Client: A tryptophan on one of the target's strands marks the site I'm interested in. The target is ribosomal silencing factor RsfS from an unclassified Lactobacillus, and the binder is a 91-residue minibinder.

Target: MEINSIKLVEDLTKKSDQKQANNITVLDIQGISVIADYFMIMDVRNTRMMDALVKDLTEEAEKDGYPVKRIEGKEVSEWVLLDFGDVVVHIFTPEKREFYNLDRLWIEANKVDVNQWLDINV

Starting binder: QKRLSKGFGQDGLYNFLKGEGSEELVKELKEVFGKNDPDVIKLEKLVKKLKKLFEEWKKNESPEVRKEIYKTYDEAVLLYYKLEERYEAMQ

A model of the two together, with the target as the first chain:
Amino acid sequence: MEINSIKLVEDLTKKSDQKQANNITVLDIQGISVIADYFMIMDVRNTRMMDALVKDLTEEAEKDGYPVKRIEGKEVSEWVLLDFGDVVVHIFTPEKREFYNLDRLWIEANKVDVNQWLDINV
Amino acid sequence: QKRLSKGFGQDGLYNFLKGEGSEELVKELKEVFGKNDPDVIKLEKLVKKLKKLFEEWKKNESPEVRKEIYKTYDEAVLLYYKLEERYEAMQ
Repeated sequence: MEINSIKLVEDLTKKSDQKQANNITVLDIQGISVIADYFMIMDVRNTRMMDALVKDLTEEAEKDGYPVKRIEGKEVSEWVLLDFGDVVVHIFTPEKREFYNLDRLWIEANKVDVNQWLDINV
Repeated sequence: QKRLSKGFGQDGLYNFLKGEGSEELVKELKEVFGKNDPDVIKLEKLVKKLKKLFEEWKKNESPEVRKEIYKTYDEAVLLYYKLEERYEAMQ
């Protein structure tokens, strides 16, 4: 059995924010699709930030016991997908995020409140 | 050779959203498994259906079309994973 996928989502959210990803959105798709438990959607400003974020998130997930299963779109660098099994991460440039609008495509998913993880200073 | 050159995640979803389809992926699968392979034929049909659904979705964002996209996408991805496992077994 895999570890708690919401814990992976928390750790990846914190790392993404630390690495300057913007507009981090977490969708709980368990009631909509069987393909994953969570989709994470975010944007970064440029390809260097994309490359760095991809590396940092795969390392963070590996620490949690989720070695990345697939990385797609690295040669395009405007939309990269990280498949960790129960969690799938979509990283876009801002223009491509707006153009493809996955946020609206998956509008029926419950959004996880990520601000609780980003605002905690204890 | 360990893996197909393209996965379905980005190519499938990216191409469905653009309306271009996953033609290169399907072409590669036909080269590997043959164009008469039942799983390849079914995946090609699902990809064409997704393209049509996405084009329809872009026009009016119908909740009914959106739900069909979710269902059709799930079916396509699971079939692609089956094909990927078959490819790996050919080693």

Consultant: That tryptophan is W79, and the binder's helix 1 rests against it. Binder helix 4 runs across the target's I32 to I35 loop and its L105 to E108 stretch. None of these binders has been made or tested, so every structure and binding effect here is a prediction.

Client: Take the starting binder as the baseline. What is the expected outcome of Y14I?

Consultant: Likely comparable, so the baseline stays. Tyrosine in helix 1 lies against target W79, and isoleucine does too, which suggests this contact doesn't need an aromatic ring.

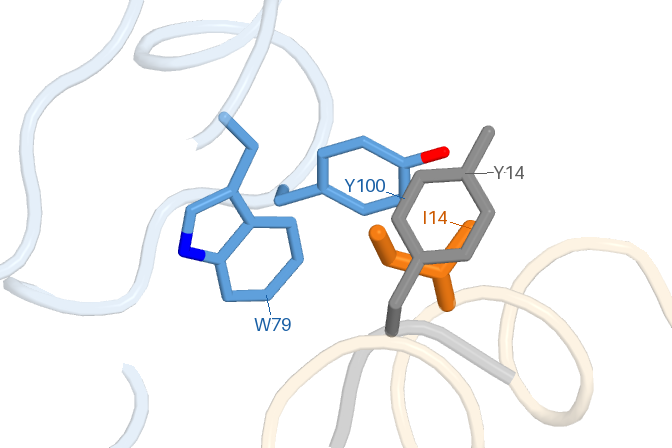
Y14I beside target W79 and Y100, with the old side chain gray, the new one orange and target residues blue. These views use one predicted model apiece and draw its polar contacts as dashes; a bond that most other predictions lack is treated as absent in the text.

Client: Are P63F, Y70F and Y80N tolerated together?

Consultant: No, predicted affinity falls sharply, and they are dropped. All three sit in helix 4. In the baseline, P63 has no lasting target contact and Y80 only grazes target R70, but Y70 touches target I32, W106 and E108 and hydrogen-bonds to the L105 backbone. Losing that hydroxyl is a plausible cause, though the variant can't be placed reliably and this step doesn't separate the edits.

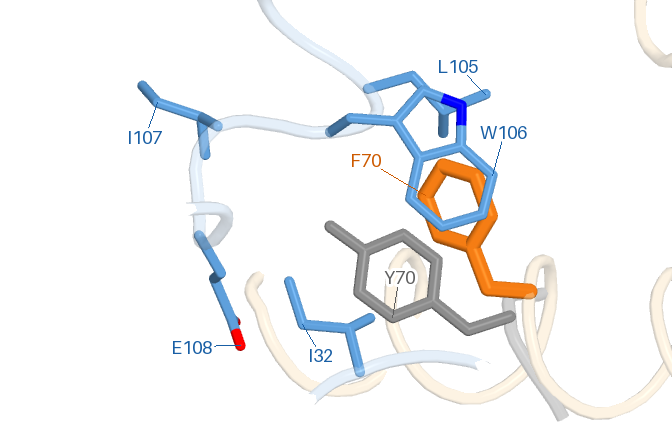
Y70F, laid onto the baseline pose, with target I32, L105, W106 and E108.

Client: Before I order K6R, does it hurt binding?

Consultant: No, it's predicted to be essentially neutral, and K6 stays. This loop lysine only brushes target R70, and arginine finds no steady partner, so little seems to be at stake.

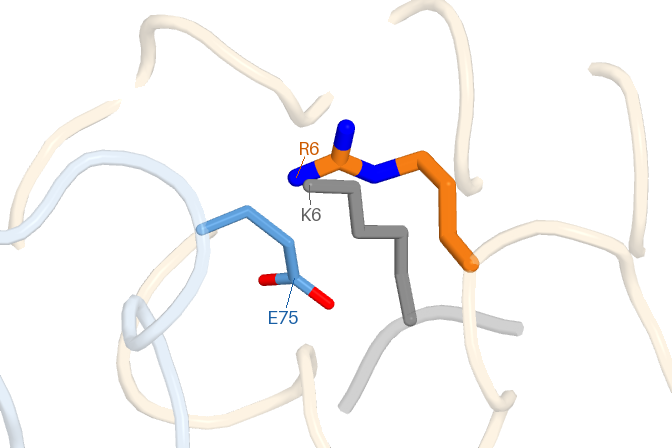
K6R with target E75.

Client: Will the target be bound less tightly after D74S?

Consultant: Yes, less tightly in the prediction, so D74 stays. From helix 4, the aspartate hydrogen-bonds to target S33 and the V34 backbone. Serine is shorter and uncharged and may not reach both, though the variant's pose is too uncertain to tell.

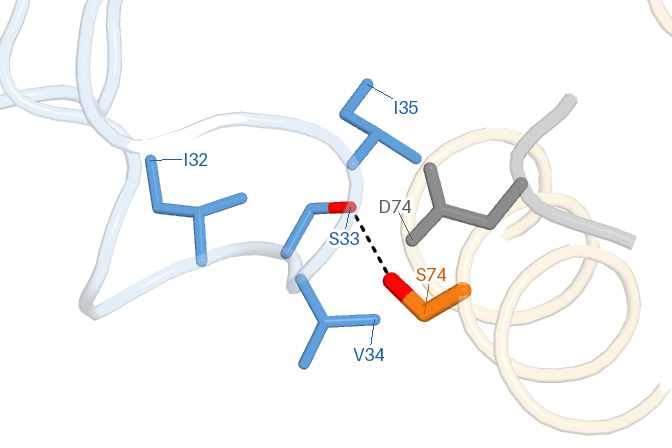
D74S by the target loop from I32 to I35.

Client: How should Y14A compare with the baseline?

Consultant: Likely improved, and it becomes the baseline. Alanine only skims target W79 and Y100, but the binder shifts. The backbone at G9 and Q10 now hydrogen-bonds to target E72, and F16 meets target L105. Removing the ring may let the binder settle differently.

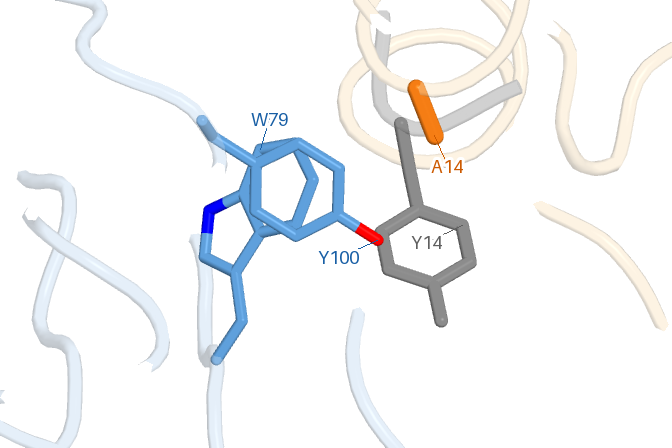
Y14A with target W79 and Y100.

Client: Can the binder take L17W, K18Y and E61D without losing affinity?

Consultant: Yes, and predicted affinity even improves, so all three carry forward. In helix 1, L17 touches target Y100, whereas W17 reaches target W79, L105 and W106. K18 lies against target F99 and Y100, whereas Y18 contacts W79 and Y100 and hydrogen-bonds to the latter's backbone. The loop's D61 keeps the salt bridge to target R104.

The pose shifts again, and the backbone bonds to target E72 pass from G9 and Q10 to L13 and A14. Fuller coverage of the hydrophobic patch may help, but no single edit can take the credit.

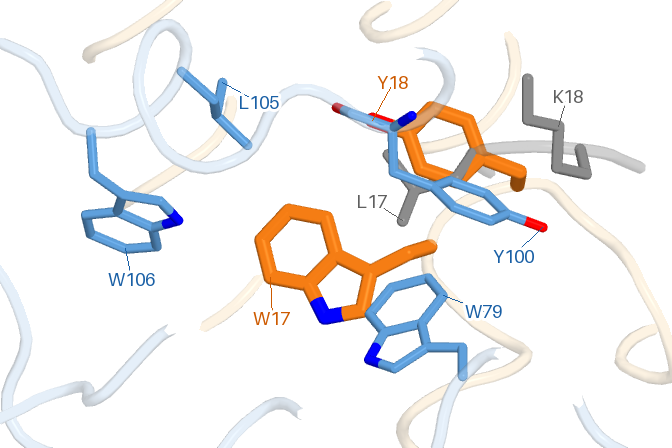
L17W and K18Y with target W79, Y100, L105 and W106, the old binder laid onto the new pose.

Client: Before Q10R, D11R and E20L go on the order sheet, do they hurt?

Consultant: No, they're computed to be about neutral, and the baseline stands. Loop position 10 stays marginal. R11 gives up aspartate's hydrogen bond to the target's G73 backbone, and L20 replaces a hydrogen bond to target Y100 with nonpolar contact. Binder Y81 also loses its bond to target D83. The contacts don't explain why these losses cost so little.

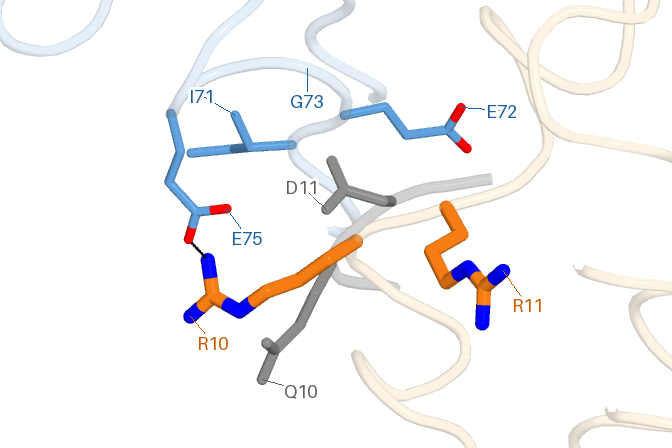
Q10R and D11R with target I71, E72, G73 and E75.

Client: Will binding be looser after G12N and Y18M?

Consultant: No, it's expected to be about as tight, and neither is kept. Position 12, early in helix 1, hardly meets the target either way. Methionine loses tyrosine's bond to target Y100 and only brushes W79 and L102. Binder A14 loses its bond to target E72 and W17 leaves target W79 and L105, while binder Y73 gains target W106, perhaps in partial compensation.

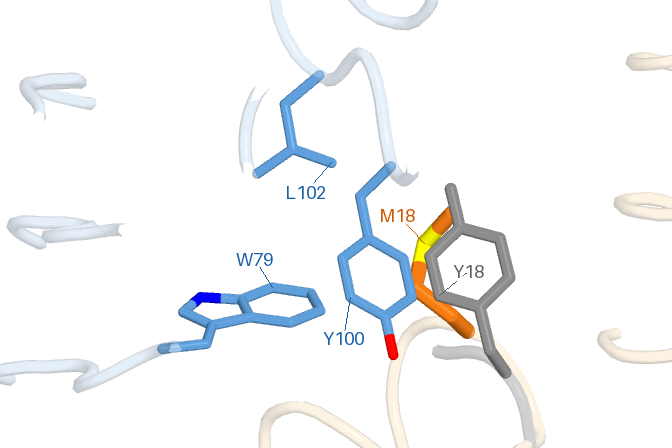
Y18M with target W79, Y100 and L102.

Client: What is the expected effect of K58H with R66W?

Consultant: Binding is likely impaired, so both are dropped. In helix 3, histidine loses lysine's hydrogen bond to the target's F99 backbone. In helix 4, tryptophan still touches target I107 and E108, but lacks arginine's salt bridge to E108 and its contact with L105. Either loss could matter, and a new bridge from binder K67 to target E108 apparently doesn't make up the difference.

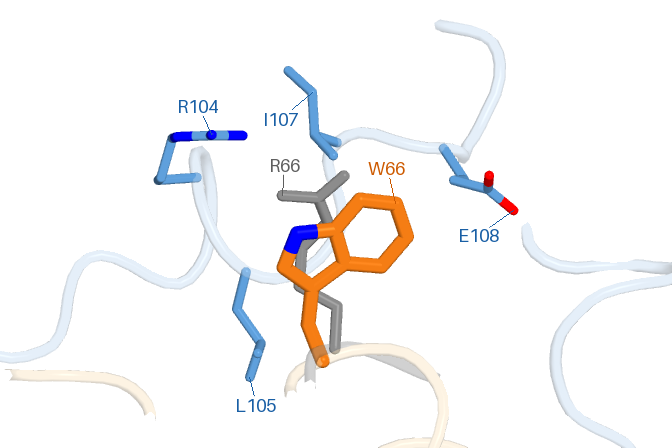
R66W with target R104, L105, I107 and E108.

Client: Is E84L tolerated?

Consultant: Yes, with predicted affinity about unchanged, and E84 stays. This helix 4 glutamate forms a salt bridge with target R70, which leucine scarcely reaches. The bridge may be worth little, as is common when water competes for the charges.

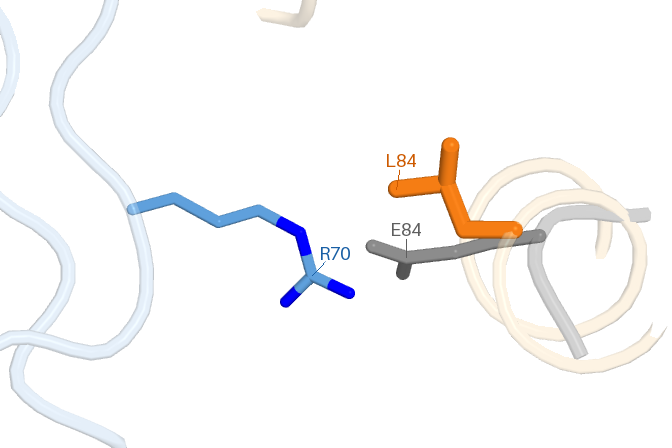
E84L with target R70.

Client: If I order Y73F, does binding suffer?

Consultant: No, it's modelled as essentially neutral, and Y73 stays. Either ring rests on target I35 from helix 4, so the hydroxyl looks dispensable here. Elsewhere, W17 gains target H90 and L78 gains target V34, while Y81 loses its bond to target D83.

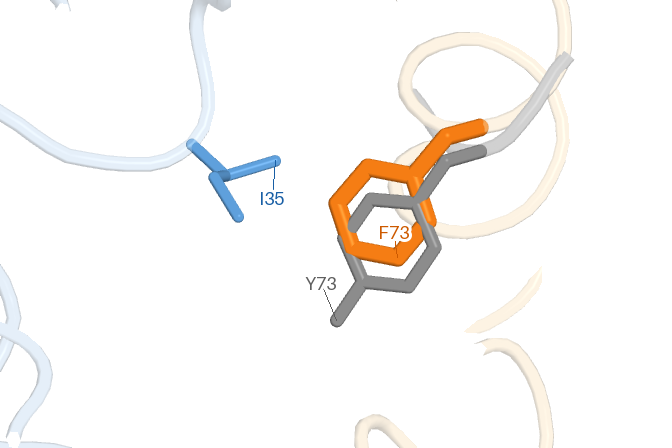
Y73F with target I35.

Client: Will the target be held less tightly after G9W and A14F?

Consultant: No, about equally tightly by prediction, so the baseline holds. Where glycine makes only glancing contact, W9 lies against target R70 and E72 and hydrogen-bonds to the latter. F14 meets target Y100 and L105 instead of W79. However, positions 13 and 14 lose their backbone bonds to target E72, and W17 leaves target L105 and W106. The gains and losses may cancel.

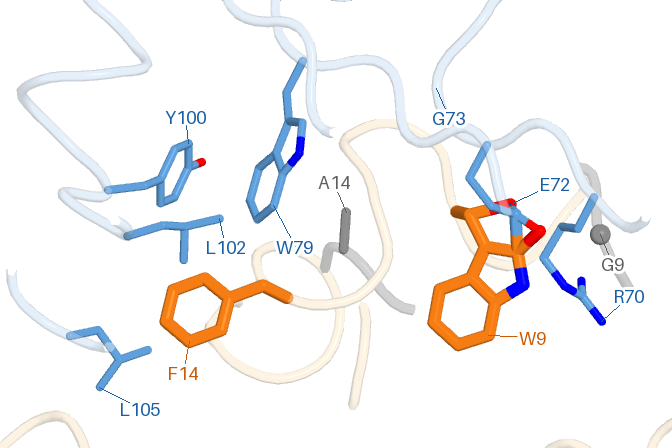
G9W and A14F with target R70, E72, W79, Y100 and L105, the old binder laid onto the new pose.

Client: Give me the expected outcome of W57I.

Consultant: Likely comparable, and W57 stays. From helix 3, tryptophan covers target N101, R104 and L105, while isoleucine holds no lasting contact. The binder shifts, and the backbone bonds to target E72 return to G9 and Q10. That rearrangement may absorb the loss.

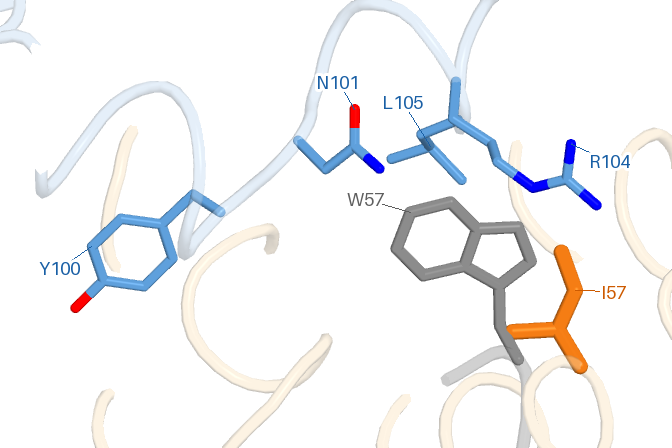
W57I with target N101, R104 and L105.

Client: Are A14I and Y18K tolerated together?

Consultant: Yes, and computed affinity even improves, making this the baseline. I14 keeps the backbone bond to target E72 and extends alanine's packing from W79 alone to E72 and L81 as well. K18 still touches target W79 and Y100, without tyrosine's hydrogen bond. Binder L13 also gains target R70.

A branched hydrophobic side chain plausibly suits this strand surface. But isoleucine is neutral in the starting binder, so any benefit seems to depend on its surroundings, and K18 may contribute.

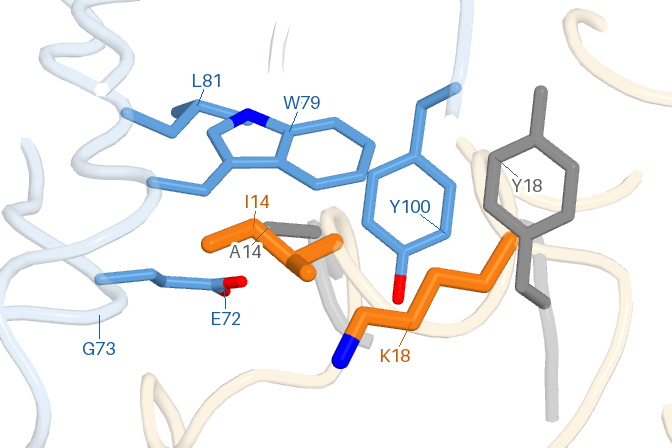
A14I and Y18K with target E72, W79, L81 and Y100.

Client: Before I order R66L, I69V and D74L together, do they hurt?

Consultant: Yes, predicted binding suffers badly, and none is kept. No dependable pose emerges, so I can only reason from the baseline's helix 4. Leucines can't reproduce R66's salt bridge to target E108 or D74's hydrogen bonds to target S33 and V34, and valine shortens a side chain that touches target L105. The result fits the D74S step, but the blame can't be apportioned.

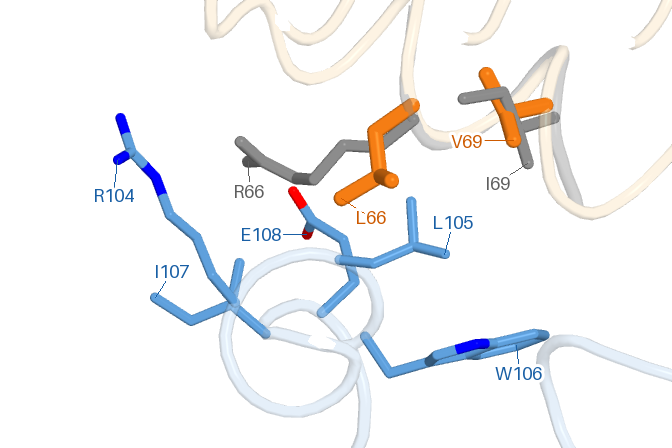
R66L and I69V, laid onto the baseline pose, with target L105, I107 and E108.

Client: Will the target be bound less tightly after I14P, W17N and V65I?

Consultant: Yes, far less tightly in the model, so the baseline stays. P14 loses hold of target E72, W79 and L81, and N17 keeps none of tryptophan's contacts with target F39, W79, H90, L102, L105 and W106. Position 65 in helix 4 has no steady partner either way. The pose shifts, and D11 and G12 lose their hydrogen bonds to the target too. Proline lacks a backbone NH to donate, and asparagine is polar for such a hydrophobic patch, so either could be responsible.

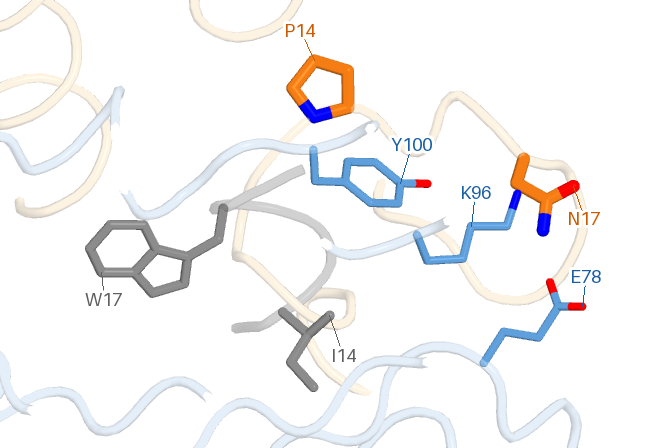
I14P and W17N with target E78, K96 and Y100, the old binder laid onto the new pose.

Client: What outcome do you expect from W17A?

Consultant: Likely improved, and it becomes the baseline. Of tryptophan's broad contacts, alanine keeps only target W79, while binder Y73 gains target W106. The contacts alone don't explain the gain. Alanine favors helices and may relieve crowding, and the result warns against crediting W17 for the earlier joint improvement.

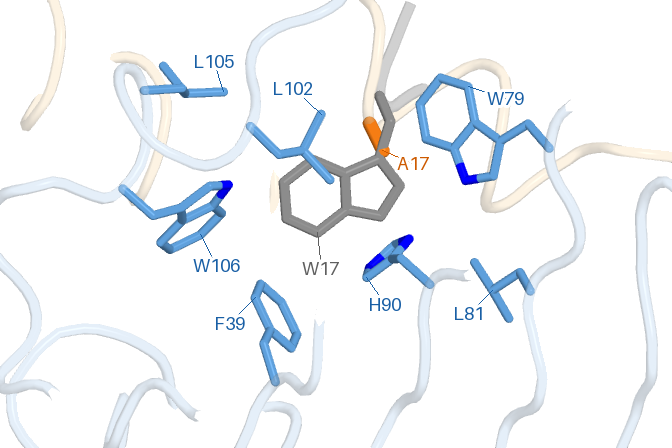
W17A with target F39, W79, H90, L102, L105 and W106.

Client: Is Y70F tolerated on its own?

Consultant: No, much of the predicted affinity is lost, and Y70 stays. Phenylalanine still meets target I32, L105 and W106, but loses the E108 contact and the hydrogen bond to the L105 backbone. The binder shifts, and its D11, G12 and L13 lose contacts as well. Since only the hydroxyl is removed, its bond probably helps position the whole binder. That could also account for the earlier step containing Y70F.

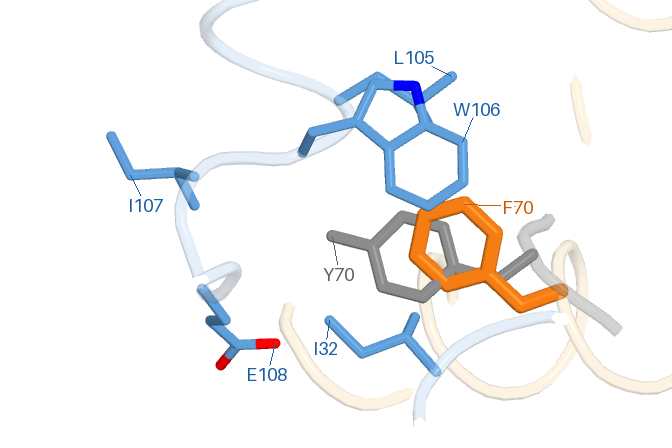
Y70F with target I32, L105, W106 and E108.

Client: Which design comes out best overall?

Consultant: The baseline after W17A, which is predicted to bind far better than the start. Its net edits are Y14I, L17A and E61D.

Final binder: QKRLSKGFGQDGLINFAKGEGSEELVKELKEVFGKNDPDVIKLEKLVKKLKKLFEEWKKNDSPEVRKEIYKTYDEAVLLYYKLEERYEAMQ

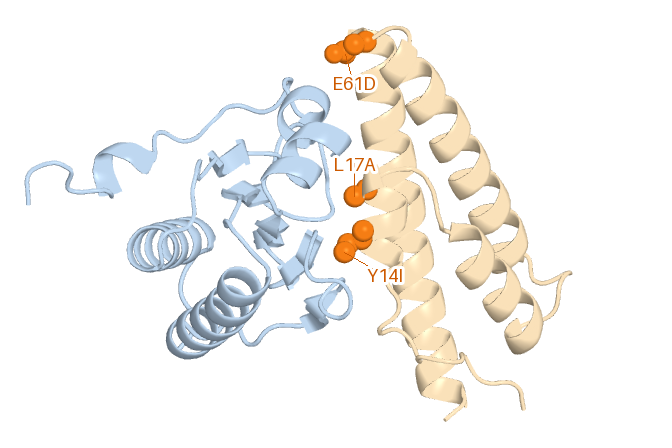
The final complex, with the target pale blue, the binder pale orange and side chains that differ from the start as orange spheres.

Client: So what does this target want from a binder?

Consultant: The predictions favor polar anchors on helix 4: tyrosine at 70 for the target's L105 backbone, and aspartate at 74 for target S33 and V34. Arginine at 66, facing target E108, also looks worth keeping, though it is only changed alongside other edits. Around these, I69, Y73, V77 and L78 supply hydrophobic contact near target L105 and I35.

On helix 1, they favor a backbone at 12 to 14 that can hydrogen-bond to target E72, with isoleucine at 14, a small alanine at 17 and lysine at 18 gathered around target W79. Binder positions 6, 57, 73 and 84 tolerate the substitutions tried.

They argue against removing the hydrogen-bonding groups at 70 or 74 and, less certainly, against proline at 14 or asparagine at 17. Nor do they reward bulk for its own sake: at 17, alanine touches much less of the target than tryptophan and is still predicted to bind better.